Tuning a nanobody against an IrrE N-terminal-like domain

The starting design is a 126-residue nanobody that sits across two mostly loop regions of its target, an IrrE N-terminal-like domain-containing protein from an Anaerolineales bacterium. Every structure and binding effect described here comes from prediction rather than experiment.

Target sequence: MPETHSALALAAEDTWEAGELAMLDEIVTAVVGALDRQGLNGRELLDGYQFRRQPGEYLVDRPGDIALVNHATQEITLADAAFKRLRGFYIIHELGHVVDWRTGRQLSATFHARIGSDLENQATADGFWLNLHARDDLEEATADAFALWIMAAYAPGYRPVFAYTPLTADYEGLKAALAASLAALPRP

Starting nanobody: QVQLQESGGGLVMTGGSLRLSCAVSGRDFDDLIVAWFRQAPGKEREFVSGMLVFNGASYSADSVKDRFTISRDKTKNTVYLQMNSLKPEDTAVYYCAAVDENKLPTIPDKDDYDYWGQGTQVTVSS

In silico complex, binder last:
């Protein structure tokens, strides 16, 4: 029996709705499965992290934020909007940060190397990112790309963003670069 | 049920400007992707510009991205298309379309939109 729903613990003191639990199980299953198909151990990469719930549309003391990972505490904190927006895209974005961190930031470094000169070109950041700061923050750009890559496997045909650049192939090219970056990571 | 009502079309000279409005009712405006499409006589309906209402992220077709700007006003549940430097080839019926963001649409694909307005005519004369 696959242990997809328990790859990440839930804070016992927090209140969870049944629909929220179902969504987290679906997301974690999709993420672990996609990582495993790349030859990585998805369950091990996510191990130790815990979901936390904060009531309210946004995170307390974080205006505009709906999800956040704290690597020191290994907590992924989710506001109401995280469950509402784009079928969990922003939750998957935070799991991208977990994967990057657990690889010692090799995912973001490898992804940067593959899209290298596009850091000098703002069009890629403007054209594909649901987070306006992603072009100025490689880790955020990598997390967005990770979420898009998962969404392609989880929701085929999904294209929620935004103009191509002439220097980056296209939306498919961005997903391919992320997938290739994952494939280049050291195996456990 | 979502209802969309376009307004702001009309006749304008080459080089002129128009602002189209799409008033949205019938459900939570913040949950939608809203887009403008246009259809010239004898042509297929084509994507112009679209927006994720939640955070305002937007995308416009290459042919218009330097001249057209999509925006929204959440207090009025309205999406706008500001059209500048208009050309005769911009002449078309302009349609507002919407879909629940959680259907995860391909934003330029007209077949992924569930709700449509009745259209507003824009005519750009020489």
């Amino acid at each position: 029996m696959p242990e997809t729903h328990s790859a990440l613990a839930l804070a016992a003191e927090d209140t969870w709705e049944a629909g929220e639990l179902a969504m987290l199980d679906e997301i974690v299953t999709a993420v672990v499965g996609a990582l495993d198909r790349q030859g990585l151990n998805g369950r091990e990469l996510l191990d130790g992290y815990q979901f936390r719930r904060q009531p309210g549309e946004y995170l307390v003391d974080r205006p505009g934020d709906i999800a956040l990972v704290n690597h020191a505490t290994q907590e992924i904190t989710l506001a109401d909007a995280a469950f509402k927006r784009l079928r969990g895209f922003y939750i998957i974005h935070e799991l991208g940060h977990v994967v990057d961190w657990r690889t010692g930031r090799q995912l973001s470094a490898t992804f940067h190397a593959r899209i290298g000169s596009d850091l000098e070109n703002q069009a890629t950041a403007d054209g594909f990112w649901l987070n306006l700061h992603a072009r100025d923050d490689l880790e955020e750009a990598t997390a967005d790309a990770f979420a898009l890559w998962i969404m392609a496997a989880y929701a085929p045909g999904y294209r929620p963003v935004f103009a191509y650049t002439p220097l980056t192939a296209d939306y498919e090219g961005l997903k391919a670069a992320l997938a290739a970056s994952l494939a280049a990571l050291p195996r456990p | 049920q979502v209802q969309l009502q376009e307004s702001g079309g009309g006749l304008v000279m080459t080089g002129g400007s128009l602002r189209l409005s799409c008033a949205v009712s019938g459900r939570d405006f913040d949950d939608l992707i809203v887009a403008w499409f246009r259809q010239a006589p004898g042509k297929e309906r084509e994507f112009v510009s679209g927006m994720l209402v939640f955070n305002g992220a937007s995308y416009s077709a290459d042919s218009v991205k330097d001249r057209f700007t999509i925006s929204r006003d959440k207090t009025k549940n309205t999406v706008y298309l500001q059209m500048n430097s208009l050309k005769p080839e911009d002449t078309a019926v302009y349609y507002c379309a919407a879909v629940d963001e959680n259907k995860l649409p391909t934003i330029p694909d007209k077949d992924d939109y569930d709700y449509w307005g009745q259209g507003t005519q824009v005519t750009v004369s020489s």

Numbering is sequential along each chain, with no antibody scheme. One region is the target's K84 to R87. From the nanobody's CDR1, D31 forms salt bridges with K84 and R85, and D30 hydrogen-bonds to R85 through backbone. CDR2 lays L52 and F54 against this region, while CDR3 pairs E101 with R85 and uses N102 to hydrogen-bond to the target backbone. The other region is the target's G157 to F162, met by the nanobody's Y59, T106 and I107. The nanobody's L104 spans the two.

Each variant is compared with the parent, meaning the best design so far, and substitutions are always in the nanobody.

The first variant combines F54->H and Y59->W in CDR2, and it ranks far lower. In the parent, F54 rests on the target's R85 and Y90, and Y59 on its F162. The variant has no reliable docked structure. Histidine is more polar than phenylalanine and tryptophan is bulkier than tyrosine, so either could be responsible.

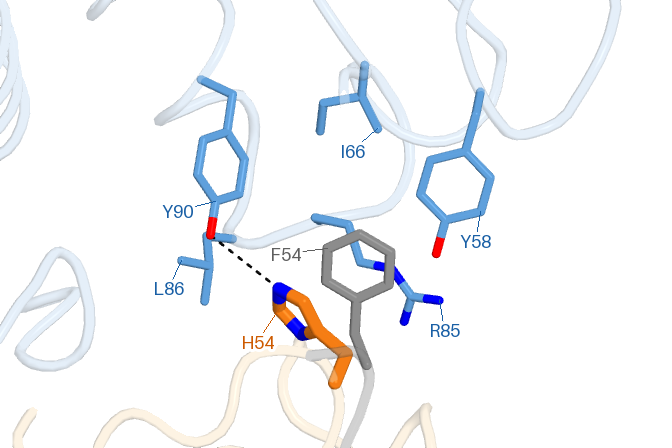
F54->H near the target's Y58, I66, R85, L86 and Y90, with the old side chain in gray, the new one in orange and target residues in blue. Each close-up shows one of several predicted models, with close polar atoms joined by dashes; a bond that most other predictions lack is treated as absent in the text.

Y59->G in CDR2, with I107->H and P108->D in CDR3, is predicted to stabilize the complex greatly. The pose shifts. G59 gives up the contact with the target's F162 and only grazes V161. Where I107 simply leaned on the target's P160, H107 lies along R159 to V161 and hydrogen-bonds to the R159 backbone. P108 had no steady partner, but D108 forms a salt bridge with that arginine. A firmer hold on this loop probably explains the gain, though the credit cannot be divided. This variant becomes the parent.

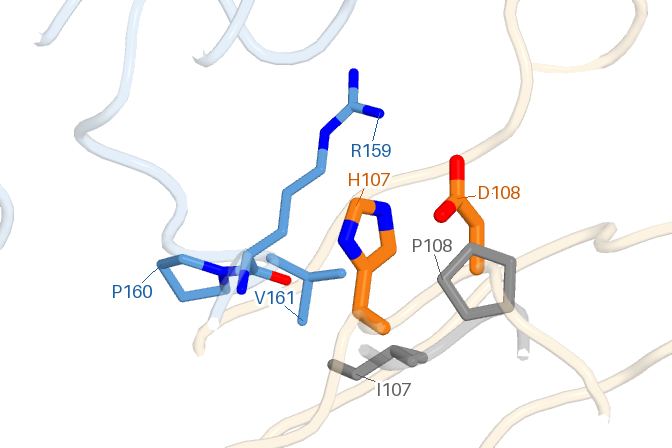
I107->H and P108->D beside the target's R159, P160 and V161.

With D30->E in CDR1 and L52->Y and F54->Y in CDR2, the design ranks lower. E30, like the aspartate before it, sits near the target's negative E57. Y52 keeps the target's L86 and F162 and adds L130. Y54 hydrogen-bonds to the target's E57 but loses I66 and A81, which F54 covers in this parent. The pose moves, and the nanobody's E101 loses its hydrogen bond to the L86 backbone. The new polar contacts may not repay the lost packing.

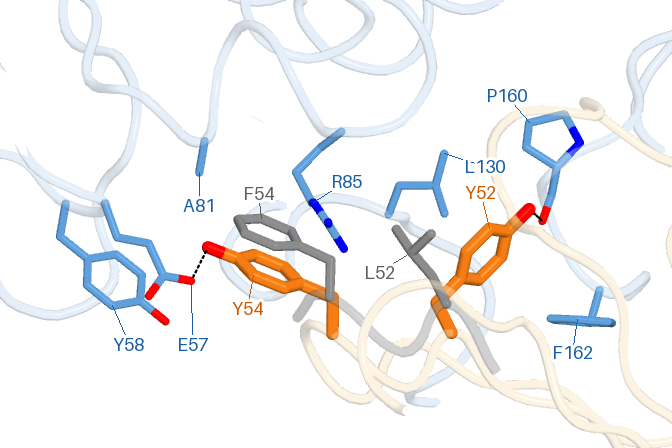
F54->Y and L52->Y among the target's E57, Y58, A81, R85, L130 and F162.

The predicted effect of D30->N and D31->F in CDR1, plus T106->I in CDR3, is strongly negative. No dependable pose emerges. Phenylalanine cannot reproduce the D31 salt bridge with the target's R85, and isoleucine lacks the hydroxyl of T106, which hydrogen-bonds to the backbone of the target's G157. Both losses are plausible causes, and N30 may contribute too.

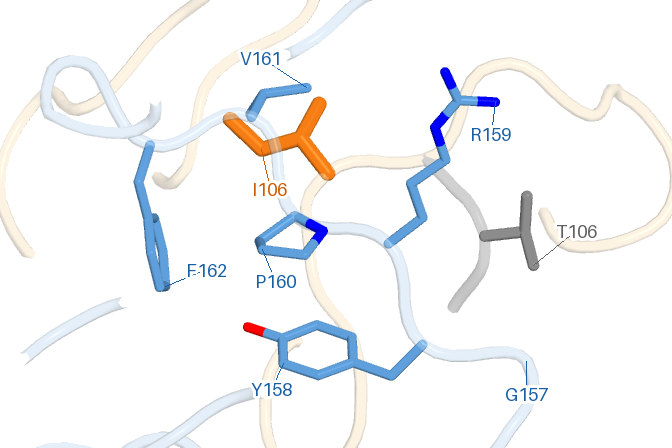
T106->I laid onto the parent's pose, beside the target's G157 to F162.

On its own, D30->Q in CDR1 is expected to reduce affinity. Glutamine removes the like-charge pairing with the target's E57 and keeps the backbone hydrogen bond to R85, which looks favorable. Across the interface, however, the nanobody's H107 loses its packing on the target's R159 and a hydrogen bond to that residue's backbone. The local contacts do not explain this distant change.

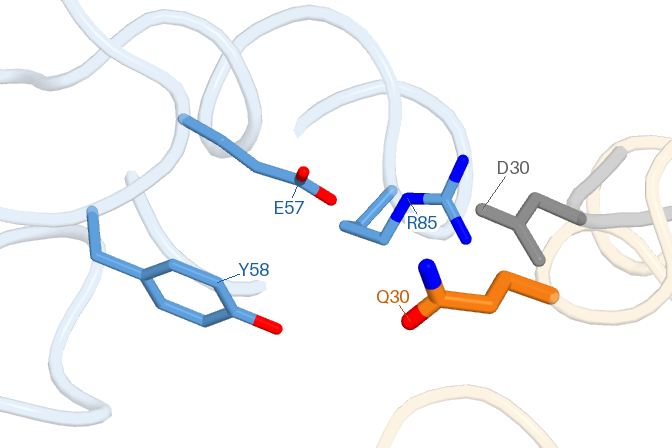
D30->Q near the target's E57, Y58 and R85.

A variant carrying D31->S, L52->Y and L104->Y, spread over all three CDRs, ranks far lower. Its placement on the target is uncertain. Serine drops the charge that pairs with the target's R85, and both leucines give way to larger rings. L104 normally nestles among the target's L86, R87, M151, A155 and Y158, where tyrosine may not fit, although nothing here isolates that effect.

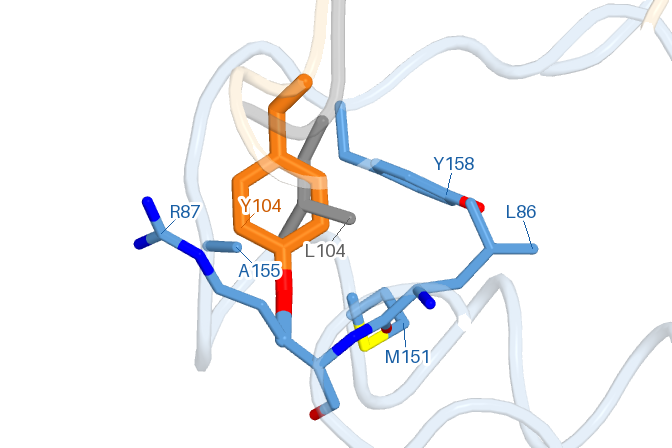
L104->Y among the target's L86, R87, M151, A155 and Y158.

The CDR2 substitution A57->D is expected to enhance affinity. Alanine packed against the target's F162, whereas aspartate only brushes Y90 and V161 and finds no charged partner. Meanwhile, the nanobody's H107 gains a hydrogen bond to the backbone of the target's P160. The benefit may be indirect, since the aspartate's own contacts do not account for it. D57 is carried forward into the new parent.

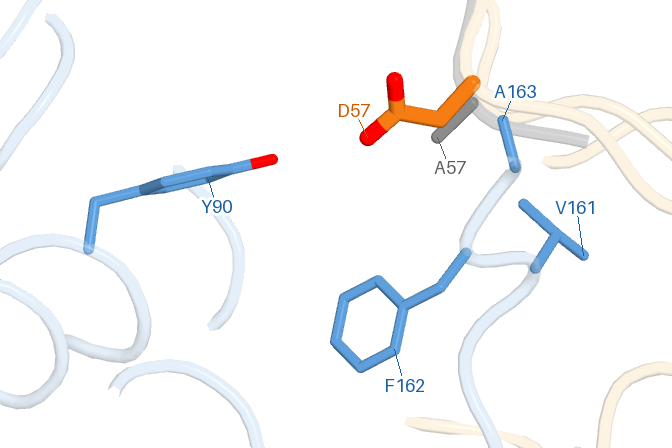
A57->D near the target's Y90, V161, F162 and A163.

L104->V in CDR3 is predicted to destabilize the complex severely. Leucine reaches from the target's L86 and R87 across to M151, A155 and Y158, and with valine no convincing pose remains. Valine is also hydrophobic, but it is shorter and branches closer to the backbone. Because it is the only change, this suggests that the pocket needs leucine's reach and shape as well as its nonpolar character.

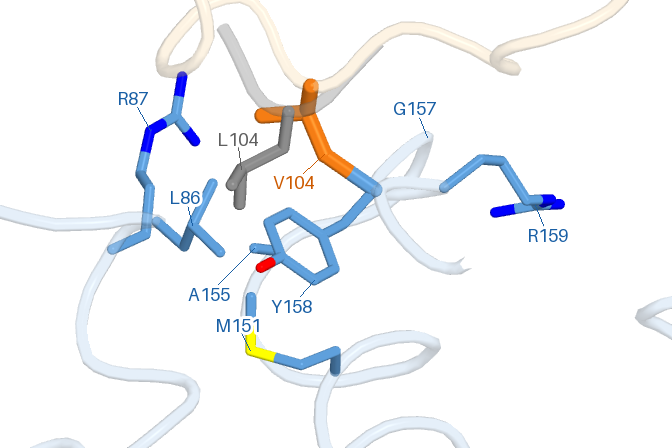
L104->V in the pocket lined by the target's L86, R87, M151, A155 and Y158.

Pairing D28->L in CDR1 with P105->M in CDR3 has a large negative predicted effect. D28 only skimmed the target's K84, and L28 has no steady contact. P105 made a backbone-to-backbone hydrogen bond with the target's R159, while M105 packs on G157 and Y158 instead. The nanobody shifts, gaining contacts with the target's F162 but pulling L104 off L86 and R87. Proline's rigidity may help keep that leucine seated.

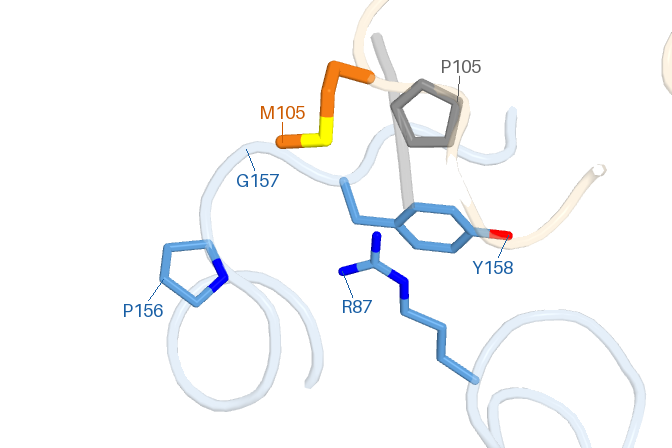
P105->M near the target's R87, P156, G157 and Y158.

Two CDR3 substitutions, E101->Y and T106->Q, together rank far lower. The parent's E101 forms a salt bridge with the target's R85 and packs on L86, while T106 hydrogen-bonds to the G157 backbone. The variant yields no trustworthy pose. Losing the acid beside R85 is a reasonable suspect, as is placing a longer side chain against the other loop.

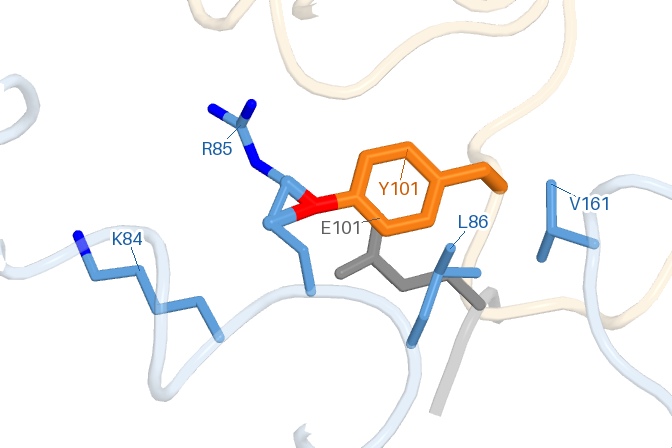
E101->Y beside the target's K84, R85, L86 and V161.

T106->S and K110->P, also in CDR3, are together predicted to stabilize the complex. Serine still packs on the target's R159 and now hydrogen-bonds to it, in place of threonine's bond to the G157 backbone. Position 110 has no steady target contact before or after, though proline could stiffen the loop. The nanobody's D30 also no longer sits close to the target's E57. Either substitution could supply the gain, and both pass into the new parent.

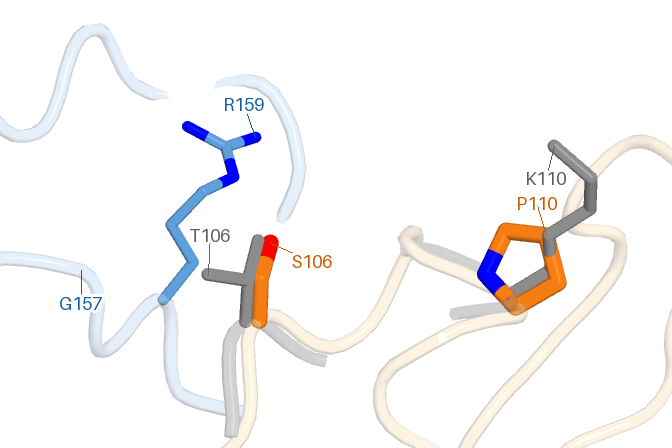
T106->S and K110->P, shown with the target's G157 and R159.

L52->I in CDR2, with E101->D and D108->F in CDR3, is expected to reduce affinity sharply. I52 hardly reaches the target's L86, on which leucine packed. D101 preserves the salt bridge to the target's R85, but F108 trades the one to R159 for packing on R159 and V161. The nanobody's N102 loses contacts with the target's L86 and R87, and S106 loses its hydrogen bond to R159. The hold on both loops seems to loosen, with no single substitution clearly to blame.

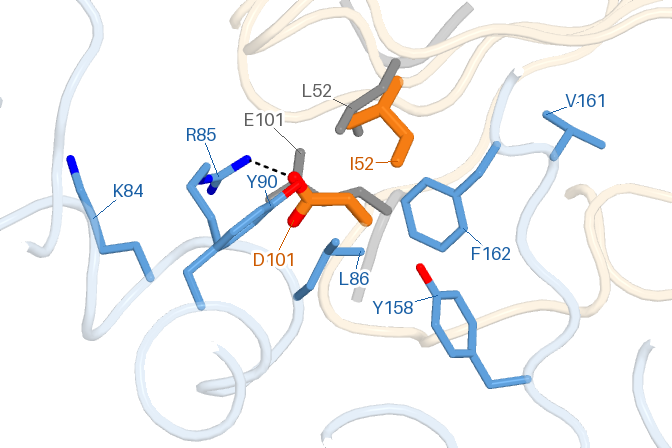
E101->D and L52->I near the target's K84, R85, L86, Y90 and Y158.

D28->T in CDR1 ranks about level with the parent, which stays in place. Neither side chain makes steady contact with the target, so the charge here appears dispensable.

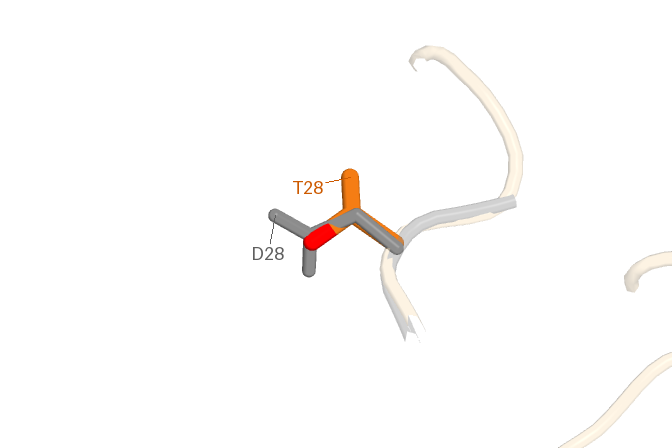
D28->T, with no target residue close enough to be drawn.

For N55->I in CDR2, the predicted effect is roughly neutral. Asparagine's hydrogen bond to the target's Y90 gives way to glancing contact with G64 and Y90, and the nanobody's N102 loses its bond to the R87 backbone. Evidently not every hydrogen bond carries much weight. The parent keeps N55.

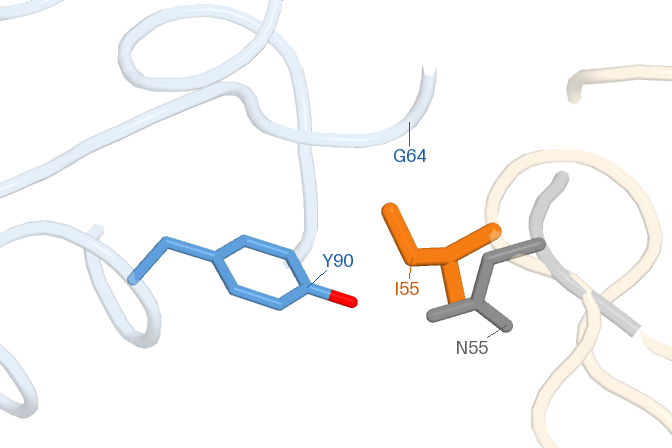
N55->I beside the target's G64 and Y90.

S106->N in CDR3 is expected to leave affinity essentially unchanged. Asparagine packs on the target's R159 without serine's hydrogen bond, which suggests that a compact polar residue is enough and that this particular bond is optional. S106 stays.

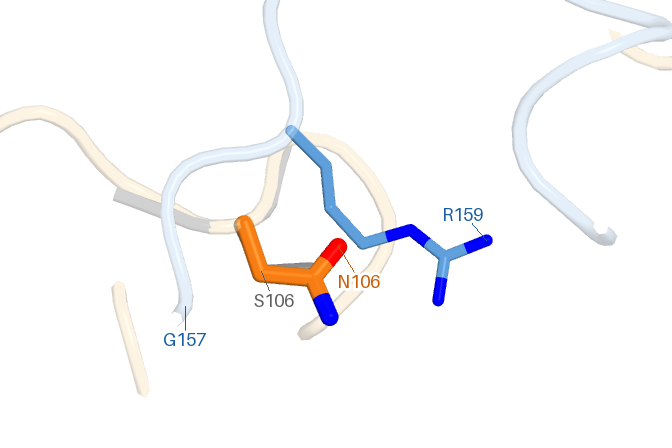
S106->N beside the target's G157 and R159.

Combining D30->W in CDR1 with F54->L in CDR2 is predicted to destabilize the complex greatly. The parent's F54 covers the target's Y58, I66, A81 and R85, and D30 hydrogen-bonds to R85 through backbone. The variant cannot be placed with confidence. Leucine may underfill the patch, tryptophan may crowd the space near R85, or both.

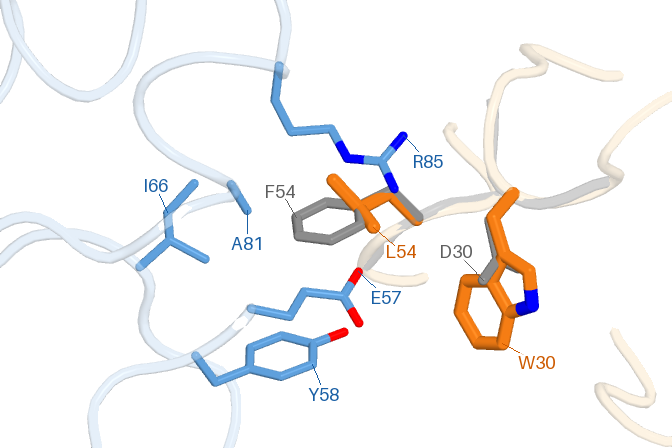
F54->L and D30->W laid onto the parent's pose, near the target's E57, Y58, I66, A81 and R85.

G59->D in CDR2 with L104->R in CDR3 ranks far lower. Again there is no reliable pose. Arginine would bring a long, positive side chain into leucine's largely nonpolar pocket, right beside the target's R87. Aspartate adds bulk and charge where glycine lightly touched the target's V161 and L167, so it may share the blame.

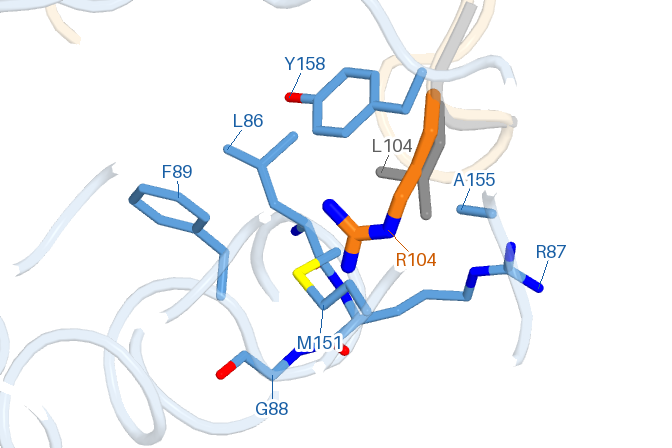
L104->R laid onto the parent's pose, among the target's L86, R87, M151, A155 and Y158.

L32->F in CDR1, with D109->N and D111->S in CDR3, has little predicted effect either way. None of these positions holds a steady target contact before or after, which probably explains the tolerance. The nanobody's D30 moves back near the target's E57, and the parent is retained.

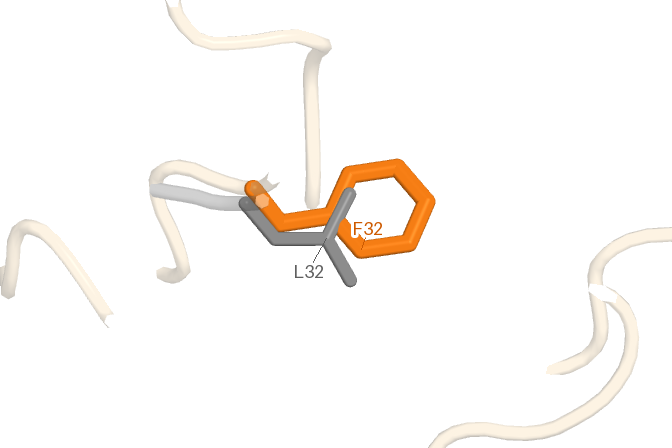
L32->F, with no target residue near enough to be shown.

The best design overall carries A57->D, Y59->G, T106->S, I107->H, P108->D and K110->P. It ranks far higher than the starting nanobody, and its interface is predicted with confidence. In this model, D57 packs on the target's F162, and the framework residues F47 and D62 rest on the target's L167 and T168.

Final nanobody: QVQLQESGGGLVMTGGSLRLSCAVSGRDFDDLIVAWFRQAPGKEREFVSGMLVFNGDSGSADSVKDRFTISRDKTKNTVYLQMNSLKPEDTAVYYCAAVDENKLPSHDDPDDYDYWGQGTQVTVSS

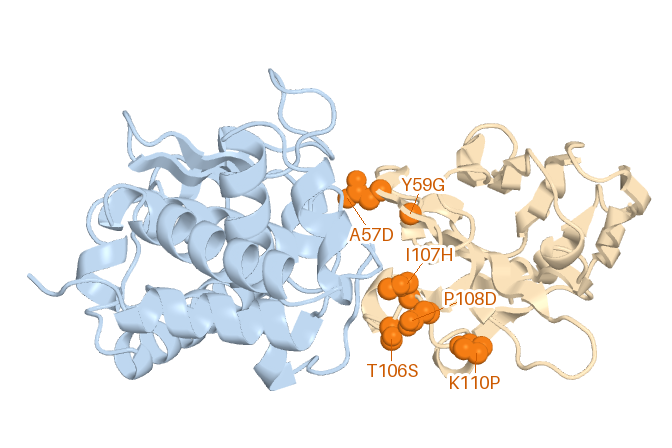
The whole final complex, with the target in pale blue, the nanobody in pale orange and side chains that differ from the start as orange spheres.

The predictions favor a binder that holds both target loops and fills the pocket between them. The clearest requirement is leucine at nanobody position 104, against the target's L86, R87, M151, A155 and Y158. Around the target's R85, the favored arrangement keeps the acids D31 and E101, with N102 bonding to the neighboring backbone, L52 on L86 and the F54 ring over Y58, I66 and A81. Along the target's R159, it uses P105 and H107 for backbone hydrogen bonds, a small polar residue at 106 and an acid at 108. In CDR2, it has aspartate at 57 and glycine at 59. Apart from L104 and D57, most of these preferences are inferred from contacts and grouped substitutions.

The predictions argue against shortening L104, and less directly against making it bulky or charged, replacing F54 or P105, or trading the acids that face the target's arginines for uncharged side chains. They also favor leaving D30 alone, despite its proximity to the target's E57. Nanobody positions 28, 32, 55, 109 and 111 accept the substitutions tried with little predicted cost or gain.